# A nanobody against a colicin-like immunity protein

A phenylalanine on a loop of the target lay against the nanobody's framework, outside the CDR loops that usually do an antibody's binding. The target was the self-protective colicin-like immunity protein of Paenibacillus, and the site spanned that loop and the neighboring helices.

Target sequence: MDWNFDTPENIQEFIVHLVNELEGIGETDLLRELKDWRDTFFTTSTEYFGELLVITKQLLNNKPKLSRTDIKNLKRLMLTLEDVLRG

Starting nanobody: QVQLQESGGGLVQAGGSLRLSCAASGSTSNIVRTGWYRQAPGKQRELLASIFADGLTKYADSVKDRFTISRDNAKNTVYLQINSLKPEDTAVYYCNSIAMLDGGGHADYWGQGTQVTVSS

Backbone model:
């Protein structure tokens, strides 16, 4: 399934999807970081998007047992977040 | 662009309730999160509650038993129900939105605030 990240709701729904997938494969460290991001009481857009970009890169670099489709969508999310943060 | 306008503040006796409104206009589909803050004189602004585009809500521990954030998407309006009000809740209440921008970028938007005064 190809995710469209042109709206904030779609980004947020993809993150929920990733949480469920990471739980399903038994990944604990990256799951905890993603849940901590979701639980953080962010005050600025820079913190919100910047911290998500860090986690997105960690997921791509650590190569958990996510599907090829999820890895593809993580790369798309990374590009979207870089565009959001470059301004 | 997003514009935010608060309303619903006023003078209320301790133990009372108010419902604050944050009406949003402009590119409202780009809003990631709307949050309610308050600031009393001489104090730092504090984040009280957030509602995200996907419907997730979060609360500061100090208010989670008394405050409820909600949203009416048809009116592009976010509400803060504030119950069991205490004199220490007296403050200017602000809404704020975190947003993505069309064509890339991000922004934070603030309303002008609404005064809540709680008398003992």
């Amino acid at each position: 399934m190809d995710w469209n990240f042109d709206t904030p709701e779609n980004i947020q729904e993809f993150i929920v999807h990733l949480v469920n997938e990471l739980e399903g494969i038994g990944e604990t460290d990256l799951l905890r970081e993603l849940k901590d991001w979701r639980d953080t009481f962010f005050t600025t857009s820079t913190e919100y998007f910047g911290e998500l970009l860090v986690i997105t890169k960690q997921l791509l670099n650590n190569k958990p047992k996510l599907s090829r489709t999820d890895i593809k969508n993580l790369k798309r999310l990374m590009l979207t977040l870089e565009d959001v943060l470059r301004g | 662009q997003v514009q935010l306008q608060e309303s619903g503040g006023g003078l209320v006796q301790a133990g009372g309730s108010l419902r604050l409104s944050c009406a949003a206009s402009g590119s409202t589909s780009n809003i990631v999160r709307t949050g309610w803050y308050r600031q009393a004189p001489g104090k730092q602004r504090e984040l009280l509650a957030s509602i995200f585009a996907d419907g997730l809500t979060k609360y500061a521990d100090s208010v989670k038993d008394r405050f409820t954030i909600s949203r009416d998407n048809a009116k592009n309006t976010v509400y803060l129900q504030i119950n069991s009000l205490k004199p220490e809740d007296t403050a200017v209440y602000y809404c704020n939105s975190i947003a993505m921008l069309d064509g890339g970028g991000h922004a934070d938007y603030w309303g002008q605030g609404t005064q809540v005064t709680v008398s003992s």

Every structure and outcome here came from computation, with no assay behind it. Numbering runs sequentially along each chain and follows no antibody scheme. A script chose the substitutions, building each mutant on the best design so far, which I'll call the baseline. Substituted residues always belonged to the binder, and the partners they touched to the target.

## CDR3 and CDR1 along the helices

The first mutant combined Tyr59→Met in CDR2 with Met100→Pro in CDR3. Tyr59 had only grazed the target's Phe41, while Met100 rested on a hydrophobic patch of Pro8, Ile11 and Phe49. For this pair, the predicted binding verdict was strongly unfavorable. No reliable complex emerged. Proline may have stripped that patch of its cover and constrained the loop, though neither substitution was tested alone.

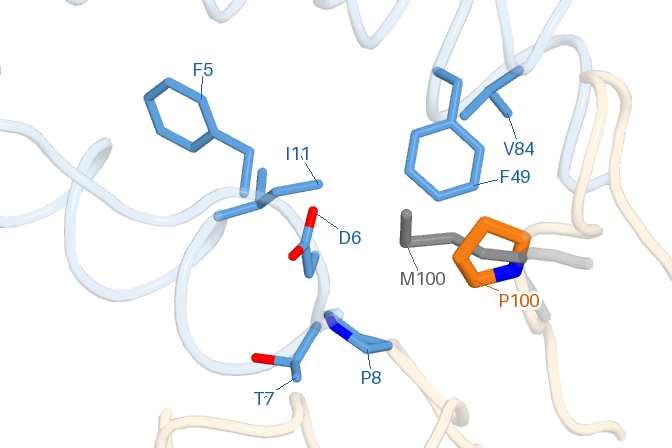
Met100→Pro, with the old side chain gray, the new one orange, and target residues including Pro8, Ile11 and Phe49 blue. Dashes in these pictures mark polar contacts in a single prediction; the text counts only contacts that most of the models share.

Next came Leu101→Val and Ala107→Tyr, both in CDR3. Leu101 had no lasting contact, and Ala107 just brushed the target's Ser45. As modeled, the pair appeared to enhance binding, and it became the baseline. The new side chains touched no more than the old ones. Elsewhere, binder Lys58 gained a salt bridge to Asp39 and lost a hydrogen bond to the Thr40 backbone, while binder Ile98 reached Tyr48. Any benefit was probably indirect.

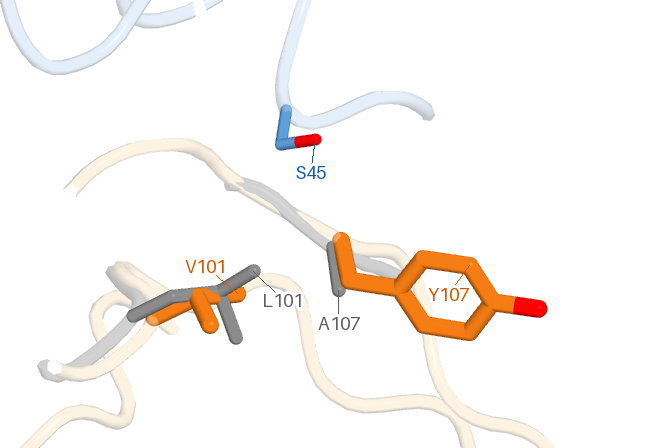
Ala107→Tyr and Leu101→Val, shown with target Ser45.

On that baseline, Val32→Phe in CDR1 was paired with Asp102→Arg in CDR3. Val32 had nestled among the target's Pro8, Tyr48 and Phe49, its backbone hydrogen-bonded to Gln12; Asp102 had no regular partner. Within the binder, these changes sharply decreased predicted affinity. The mutant could not be placed with confidence. A phenyl ring may have overfilled the valine's space, although the charge reversal could also have contributed.

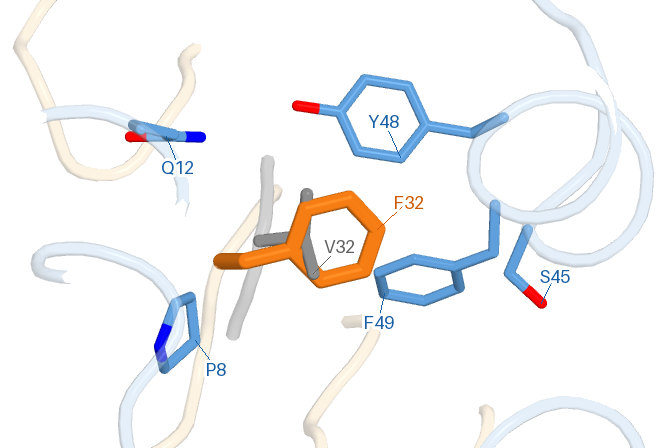
Val32→Phe among target Pro8, Gln12, Tyr48 and Phe49.

Asn30→Asp and Arg33→Ile both fell in CDR1. Asn30 had skimmed the target's Pro8, and Arg33 had hydrogen-bonded to the backbone of Phe42. Against the baseline, the prediction came out worse. Ile33 leaned on Tyr48, but binder Phe52 and Ile98 lost that ring, and binder Tyr37 lost its bond to the Thr43 backbone. The likely cost was polar contact with the target loop, which an isoleucine side chain cannot supply, but Asp30 may have shared the blame.

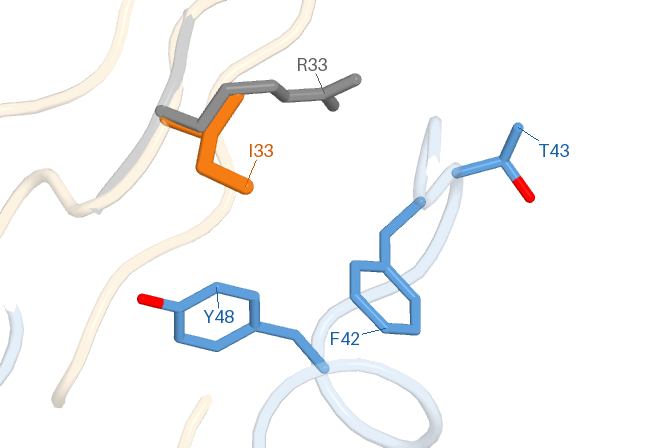
Arg33→Ile beside target Phe42, Thr43 and Tyr48.

Back in CDR3 came Met100→Leu with Asp108→Leu. Met100 had covered the hydrophobic patch, while Asp108 had touched the target's Thr44 and hydrogen-bonded to both backbone and side chain of Ser45. Here the computed verdict on binding was heavily unfavorable. There was no dependable pose to inspect. Leucine could not reproduce the aspartate's bonds, and its branched shape may also have fitted the patch poorly.

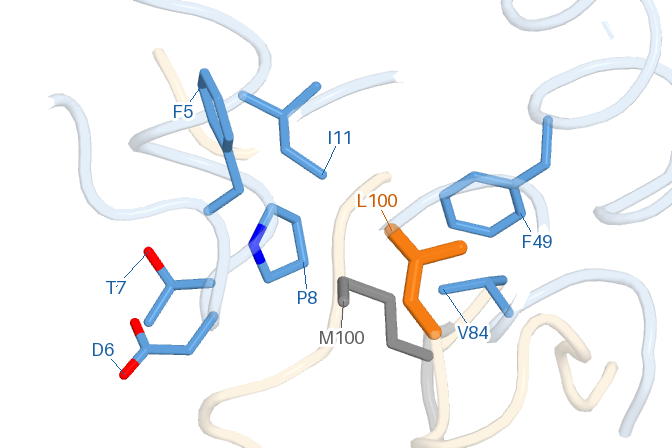
Met100→Leu, laid onto the baseline pose, with target Pro8, Ile11 and Phe49.

## CDR2 and the surface around target Arg38

Leu56→Arg changed a CDR2 residue that had barely reached the target's Arg38. What was modeled appeared to leave binding unaffected, so the baseline stayed. Arg56 formed a hydrogen bond to the Arg38 backbone, while binder Lys58 lost its own bond there. One donor had apparently replaced another, for no net gain.

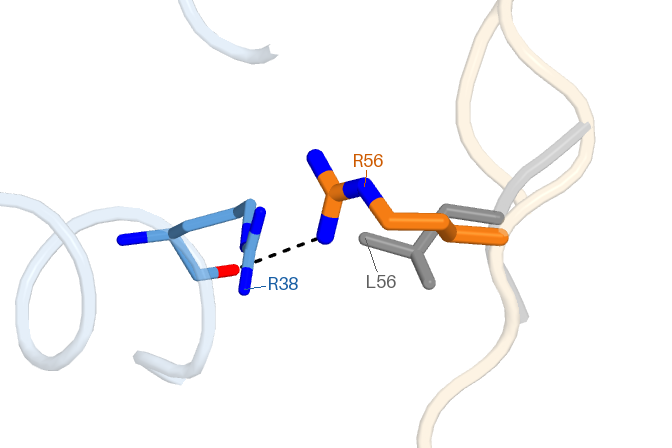
Leu56→Arg next to target Arg38.

Lys58→Trp in CDR2 arrived with Gly105→Tyr in CDR3. Lys58 had bonded to the target's Arg38 backbone, formed a salt bridge with Asp39 and lain against Phe41. Gly105 had shared a backbone hydrogen bond with Val84. Together the changes greatly lowered the binder's expected affinity. No convincing arrangement was found. Losing the lysine's charge and losing the glycine's flexibility were both plausible causes.

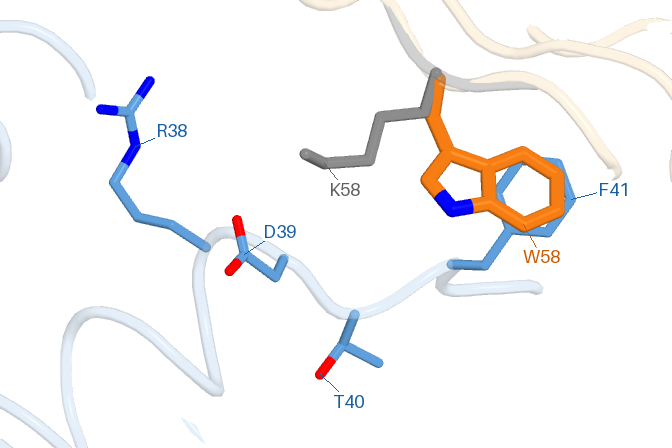
Lys58→Trp, laid onto the baseline pose, with target Arg38, Asp39, Thr40 and Phe41.

Phe52→Leu shortened a CDR2 side chain that had contacted the target's Gln12 and Tyr48. Mutant and baseline were predicted to be roughly equivalent, and the substitution was not kept. Leu52 held Gln12 but let go of Tyr48. Binder Ser50 gained Phe41 as Ala60 lost it, binder Leu56 settled against Arg38, and the Lys58 salt bridge to Asp39 disappeared. Gains and losses seemed to cancel.

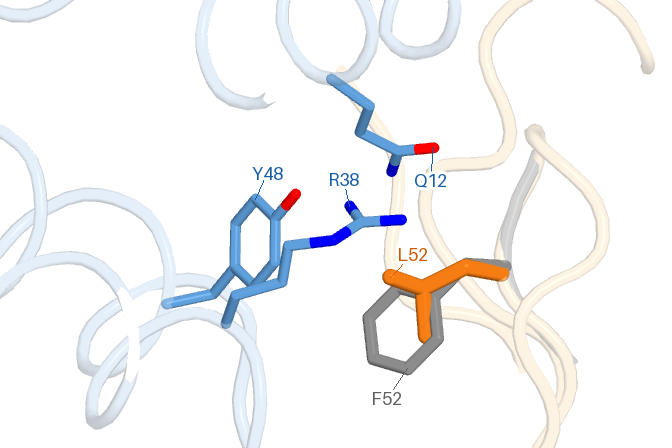
Phe52→Leu with target Gln12, Arg38 and Tyr48.

## Around target Ser45, Tyr48 and Phe49

Val32→Phe then appeared alone, at the CDR1 position enclosed by the target's Pro8, Tyr48 and Phe49. Looking at this single change, the predicted verdict was very unfavorable. The nanobody had no well-defined placement. So phenylalanine did the damage without help from Arg102, probably because the recess suited a small side chain.

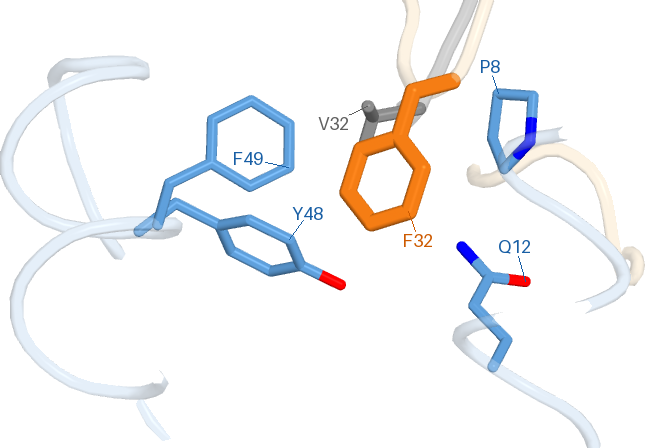
Val32→Phe with target Pro8, Gln12, Tyr48 and Phe49.

Asp108→Gln altered the CDR3 residue that sat against the target's Thr44 and hydrogen-bonded to Ser45. In the model, it appeared to impair binding severely. No trustworthy contacts could be read. Ser45 lay at the start of a helix, where exposed backbone amides generally welcome a carboxylate. Glutamine, though polar, is longer and uncharged, and presumably could not stand in.

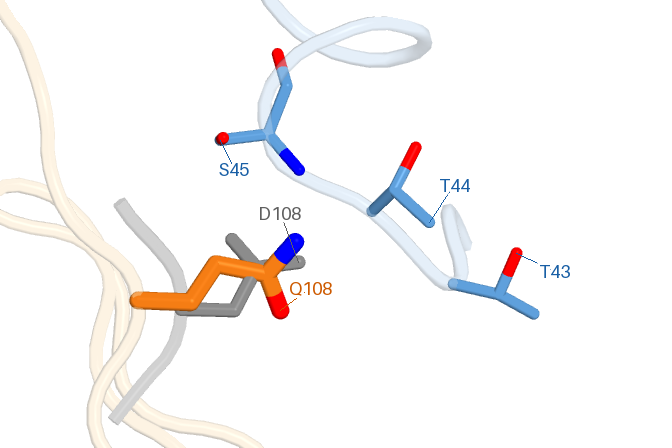
Asp108→Gln beside target Thr43, Thr44 and Ser45.

Ile98→Asn and Ala99→Tyr changed adjacent CDR3 residues. Ile98 had lain across the target's Thr44, Ser45 and Tyr48, with Ala99 at the fringe of Ser45 and Phe49. These substitutions cut the binder's computed affinity steeply. Its pose was left uncertain. Burying a polar amide, or forcing a ring into an alanine's space, could each have explained that.

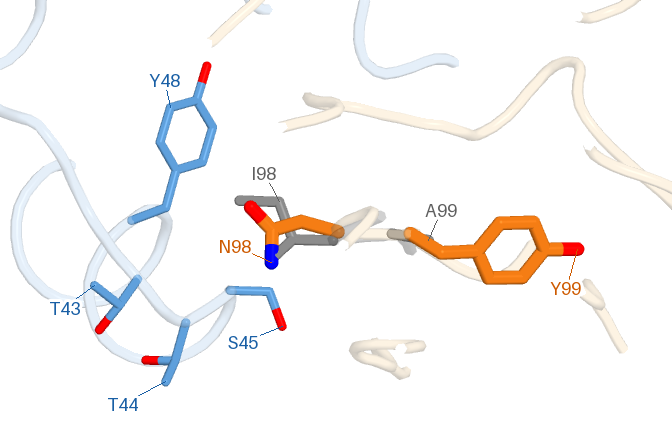
Ile98→Asn and Ala99→Tyr with target Thr43, Thr44, Ser45 and Tyr48.

Tyr59→Gln came with Gly105→Asn. The CDR2 tyrosine had only a glancing contact with the target's Phe41, and the CDR3 glycine had bonded backbone to backbone with Val84. Compared with the baseline, this mutant was predicted to be far worse. It yielded no credible complex. The loop may have needed glycine's freedom, or Tyr59 may have supported the nanobody's own structure; the pairing could not tell these apart.

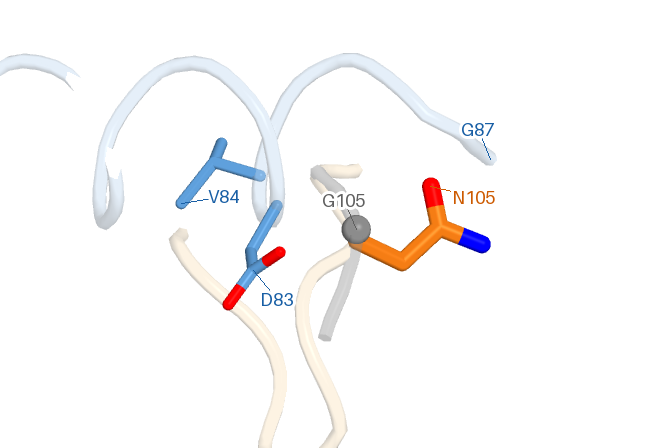
Gly105→Asn near target Asp83, Val84 and Gly87.

Ile98→Leu and Ala99→Asn revisited the isoleucine on the target's Thr44, Ser45 and Tyr48, and the alanine that brushed Ser45 and Phe49. For these substitutions, the modeled binding verdict was favorable, and both entered the baseline. Leu98 kept Thr44 and Ser45 and exchanged Tyr48 for Thr43. Asn99 remained peripheral, and binder Asp108 lost its packing against Thr44. Leucine perhaps followed the loop more comfortably, but the credit belonged to the pair.

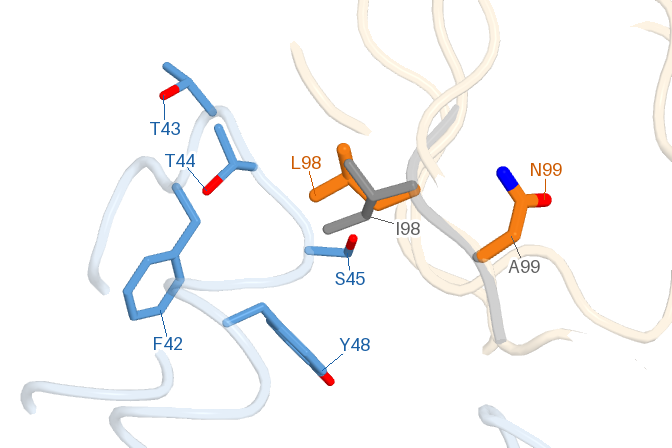
Ile98→Leu and Ala99→Asn with target Thr43, Thr44, Ser45 and Tyr48.

The following mutant carried Leu56→Arg and His106→Gly. Leu56 had hardly met the target's Arg38. His106, in CDR3, had hydrogen-bonded to Ser45 and pressed against Ser45, Thr46, Phe49, Val84 and Leu85. The modeled combination appeared to weaken binding drastically. No clear binding mode remained. Since Arg56 had been neutral on the previous baseline, suspicion fell on removing the histidine ring, which had supplied both packing and a polar bond.

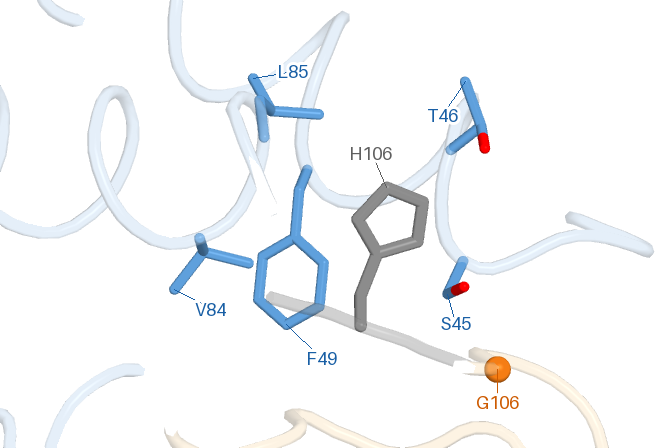
His106→Gly, laid onto the baseline pose, with target Ser45, Thr46, Phe49, Val84 and Leu85.

Val32→Phe returned on the updated baseline, where valine still met the target's Pro8, Tyr48 and Phe49 and bonded through its backbone to Gln12. The change greatly decreased the binder's predicted affinity. Again the complex was unresolved, suggesting that the substitutions in CDR3 had made no room for a ring.

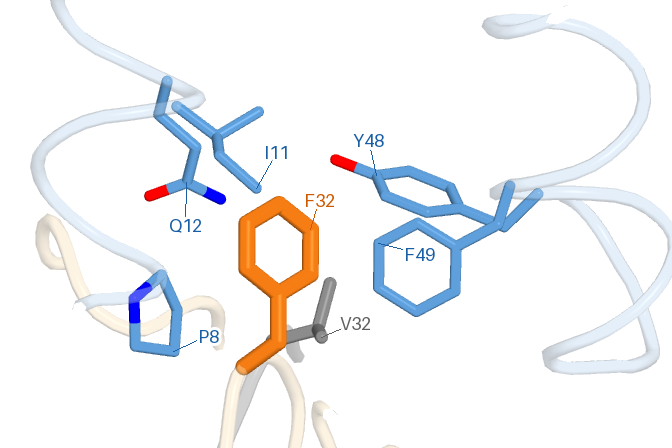
Val32→Phe with target Pro8, Ile11, Gln12, Tyr48 and Phe49.

## The CDR3 tip

Asp102→Arg, now alone, reversed the charge of a residue with no persistent target contact. Relative to the baseline, the computed result was worse. Yet Arg102 formed salt bridges with the target's Asp6 and Asp83 and a hydrogen bond to the Phe5 backbone. Binder Gly103 also bonded to Asp83, and Met100 reached Val84. Meanwhile binder His106 lost its hold on Ser45, and Ala60 left Phe41. The new attractions may have pulled CDR3 away from more valuable contacts.

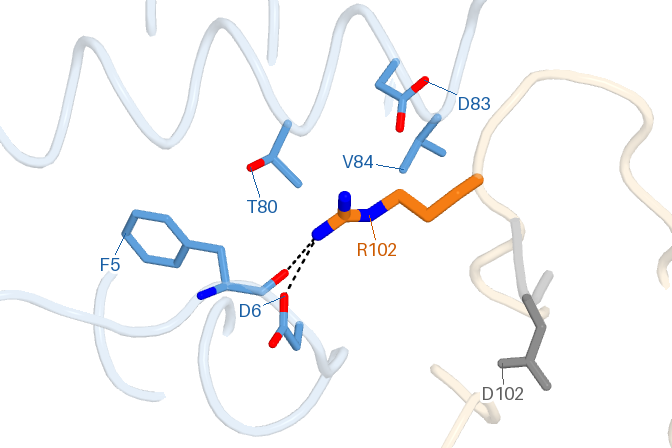
Asp102→Arg with target Phe5, Asp6 and Asp83, the old binder laid onto the new pose.

Leu56→Arg and Asp102→Arg were then combined, one at the margin of the target's Arg38, the other previously unengaged. Taking them together, the predicted verdict was unfavorable. Arg102 made the same contacts as before, and Arg56 lay against Arg38 and bonded to its backbone. The CDR3 tip added backbone bonds to Asp83 and Arg86. However, binder Asp54 and Lys58 lost their polar links to Arg38, and His106 no longer packed against Ser45. New contacts again seemed to displace established ones.

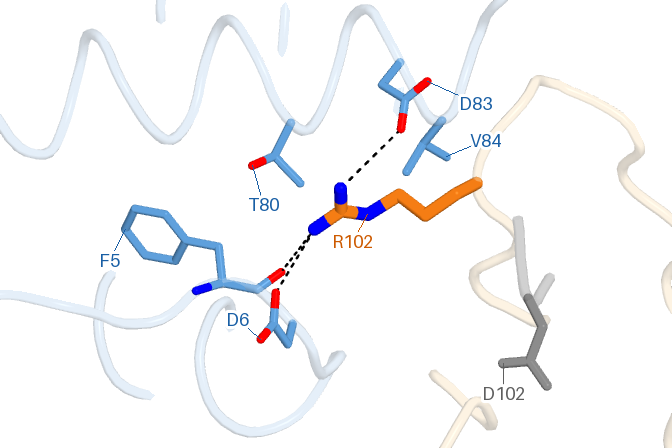
Asp102→Arg near target Phe5, Asp6, Asp83 and Val84, the old binder laid onto the new pose.

## Between target Gln12 and the threonine loop

Phe52→Leu was tried again, now with Leu98 and Asn99 in place. The ring had still rested on the target's Gln12 and Tyr48. Modeled in this setting, the substitution appeared to enhance binding, and it joined the baseline. Leu52 kept only Gln12, and binder Ser50 again replaced Ala60 against Phe41. These shifts resembled those of the earlier, neutral attempt, so the contacts did not clearly explain the gain. The changed CDR3 may have mattered.

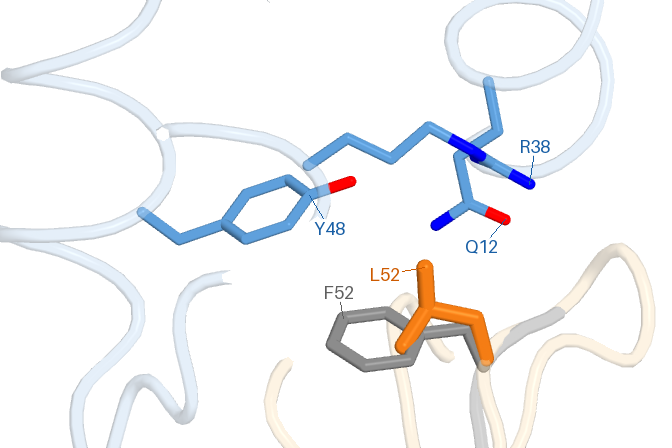
Phe52→Leu beside target Gln12, Arg38 and Tyr48.

Leu52→Gly and Leu98→Arg replaced the leucine on the target's Gln12 and the one spanning Thr43, Thr44 and Ser45. Within the binder, the pair caused a large drop in expected affinity. No secure pose was obtained. Glycine may have left a gap, and arginine may have crowded a charge against the loop, but their effects were not separated.

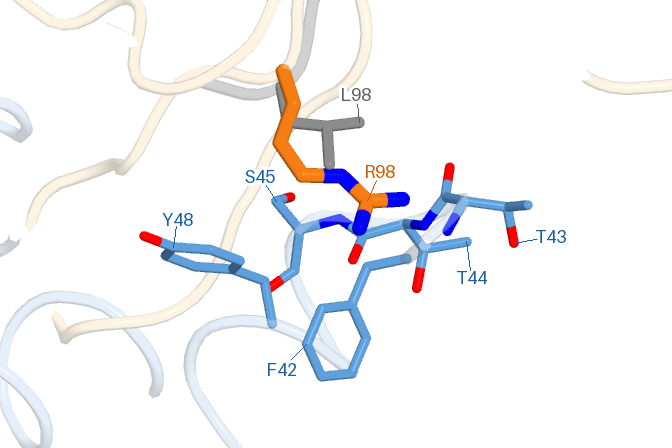
Leu98→Arg, laid onto the baseline pose, with target Thr43, Thr44, Ser45 and Tyr48.

## The whole interface

The best design overall carried Phe52→Leu, Ile98→Leu, Ala99→Asn, Leu101→Val and Ala107→Tyr. It was predicted to be far better than the starting nanobody, with a confidently modeled interface.

Final nanobody: QVQLQESGGGLVQAGGSLRLSCAASGSTSNIVRTGWYRQAPGKQRELLASILADGLTKYADSVKDRFTISRDNAKNTVYLQINSLKPEDTAVYYCNSLNMVDGGGHYDYWGQGTQVTVSS

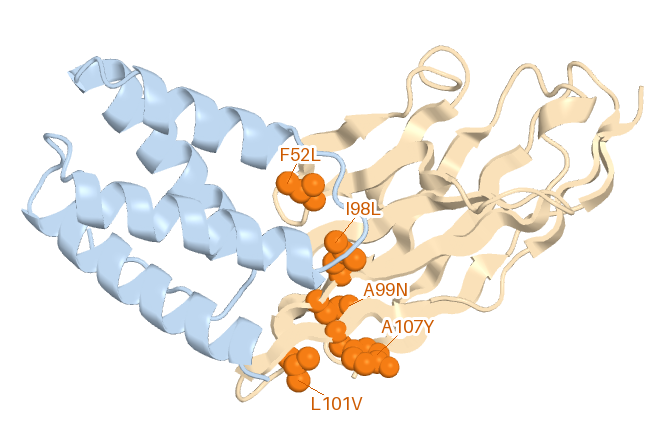
The final complex, with the target pale blue, the binder pale orange, and side chains that differ from the start as orange spheres.

So what did this target want? Most clearly, the predictions favored a small hydrophobic residue, binder Val32, against the target's Pro8, Tyr48 and Phe49, and a short carboxylate, binder Asp108, at Ser45. They also favored medium-sized aliphatic side chains: Leu98, introduced with Asn99, along the threonine loop, and in that setting Leu52 on Gln12.

The best model also retained binder Met100 on the hydrophobic patch, Gly105 and His106 at the target's C-terminal helix, and the hydrogen-bond donors Arg33 and Lys58 along the backbone around Phe41. The case for these rested on contacts and paired substitutions, so it was less direct.

The predictions argued against an aromatic ring at binder position 32 and a neutral residue at 108, and more tentatively against polar residues at 98 or glycine at 52 and 106. They gave no reward for arginine at 56 and penalized it at 102, where extra bonds at the rim came with losses at the center of the site.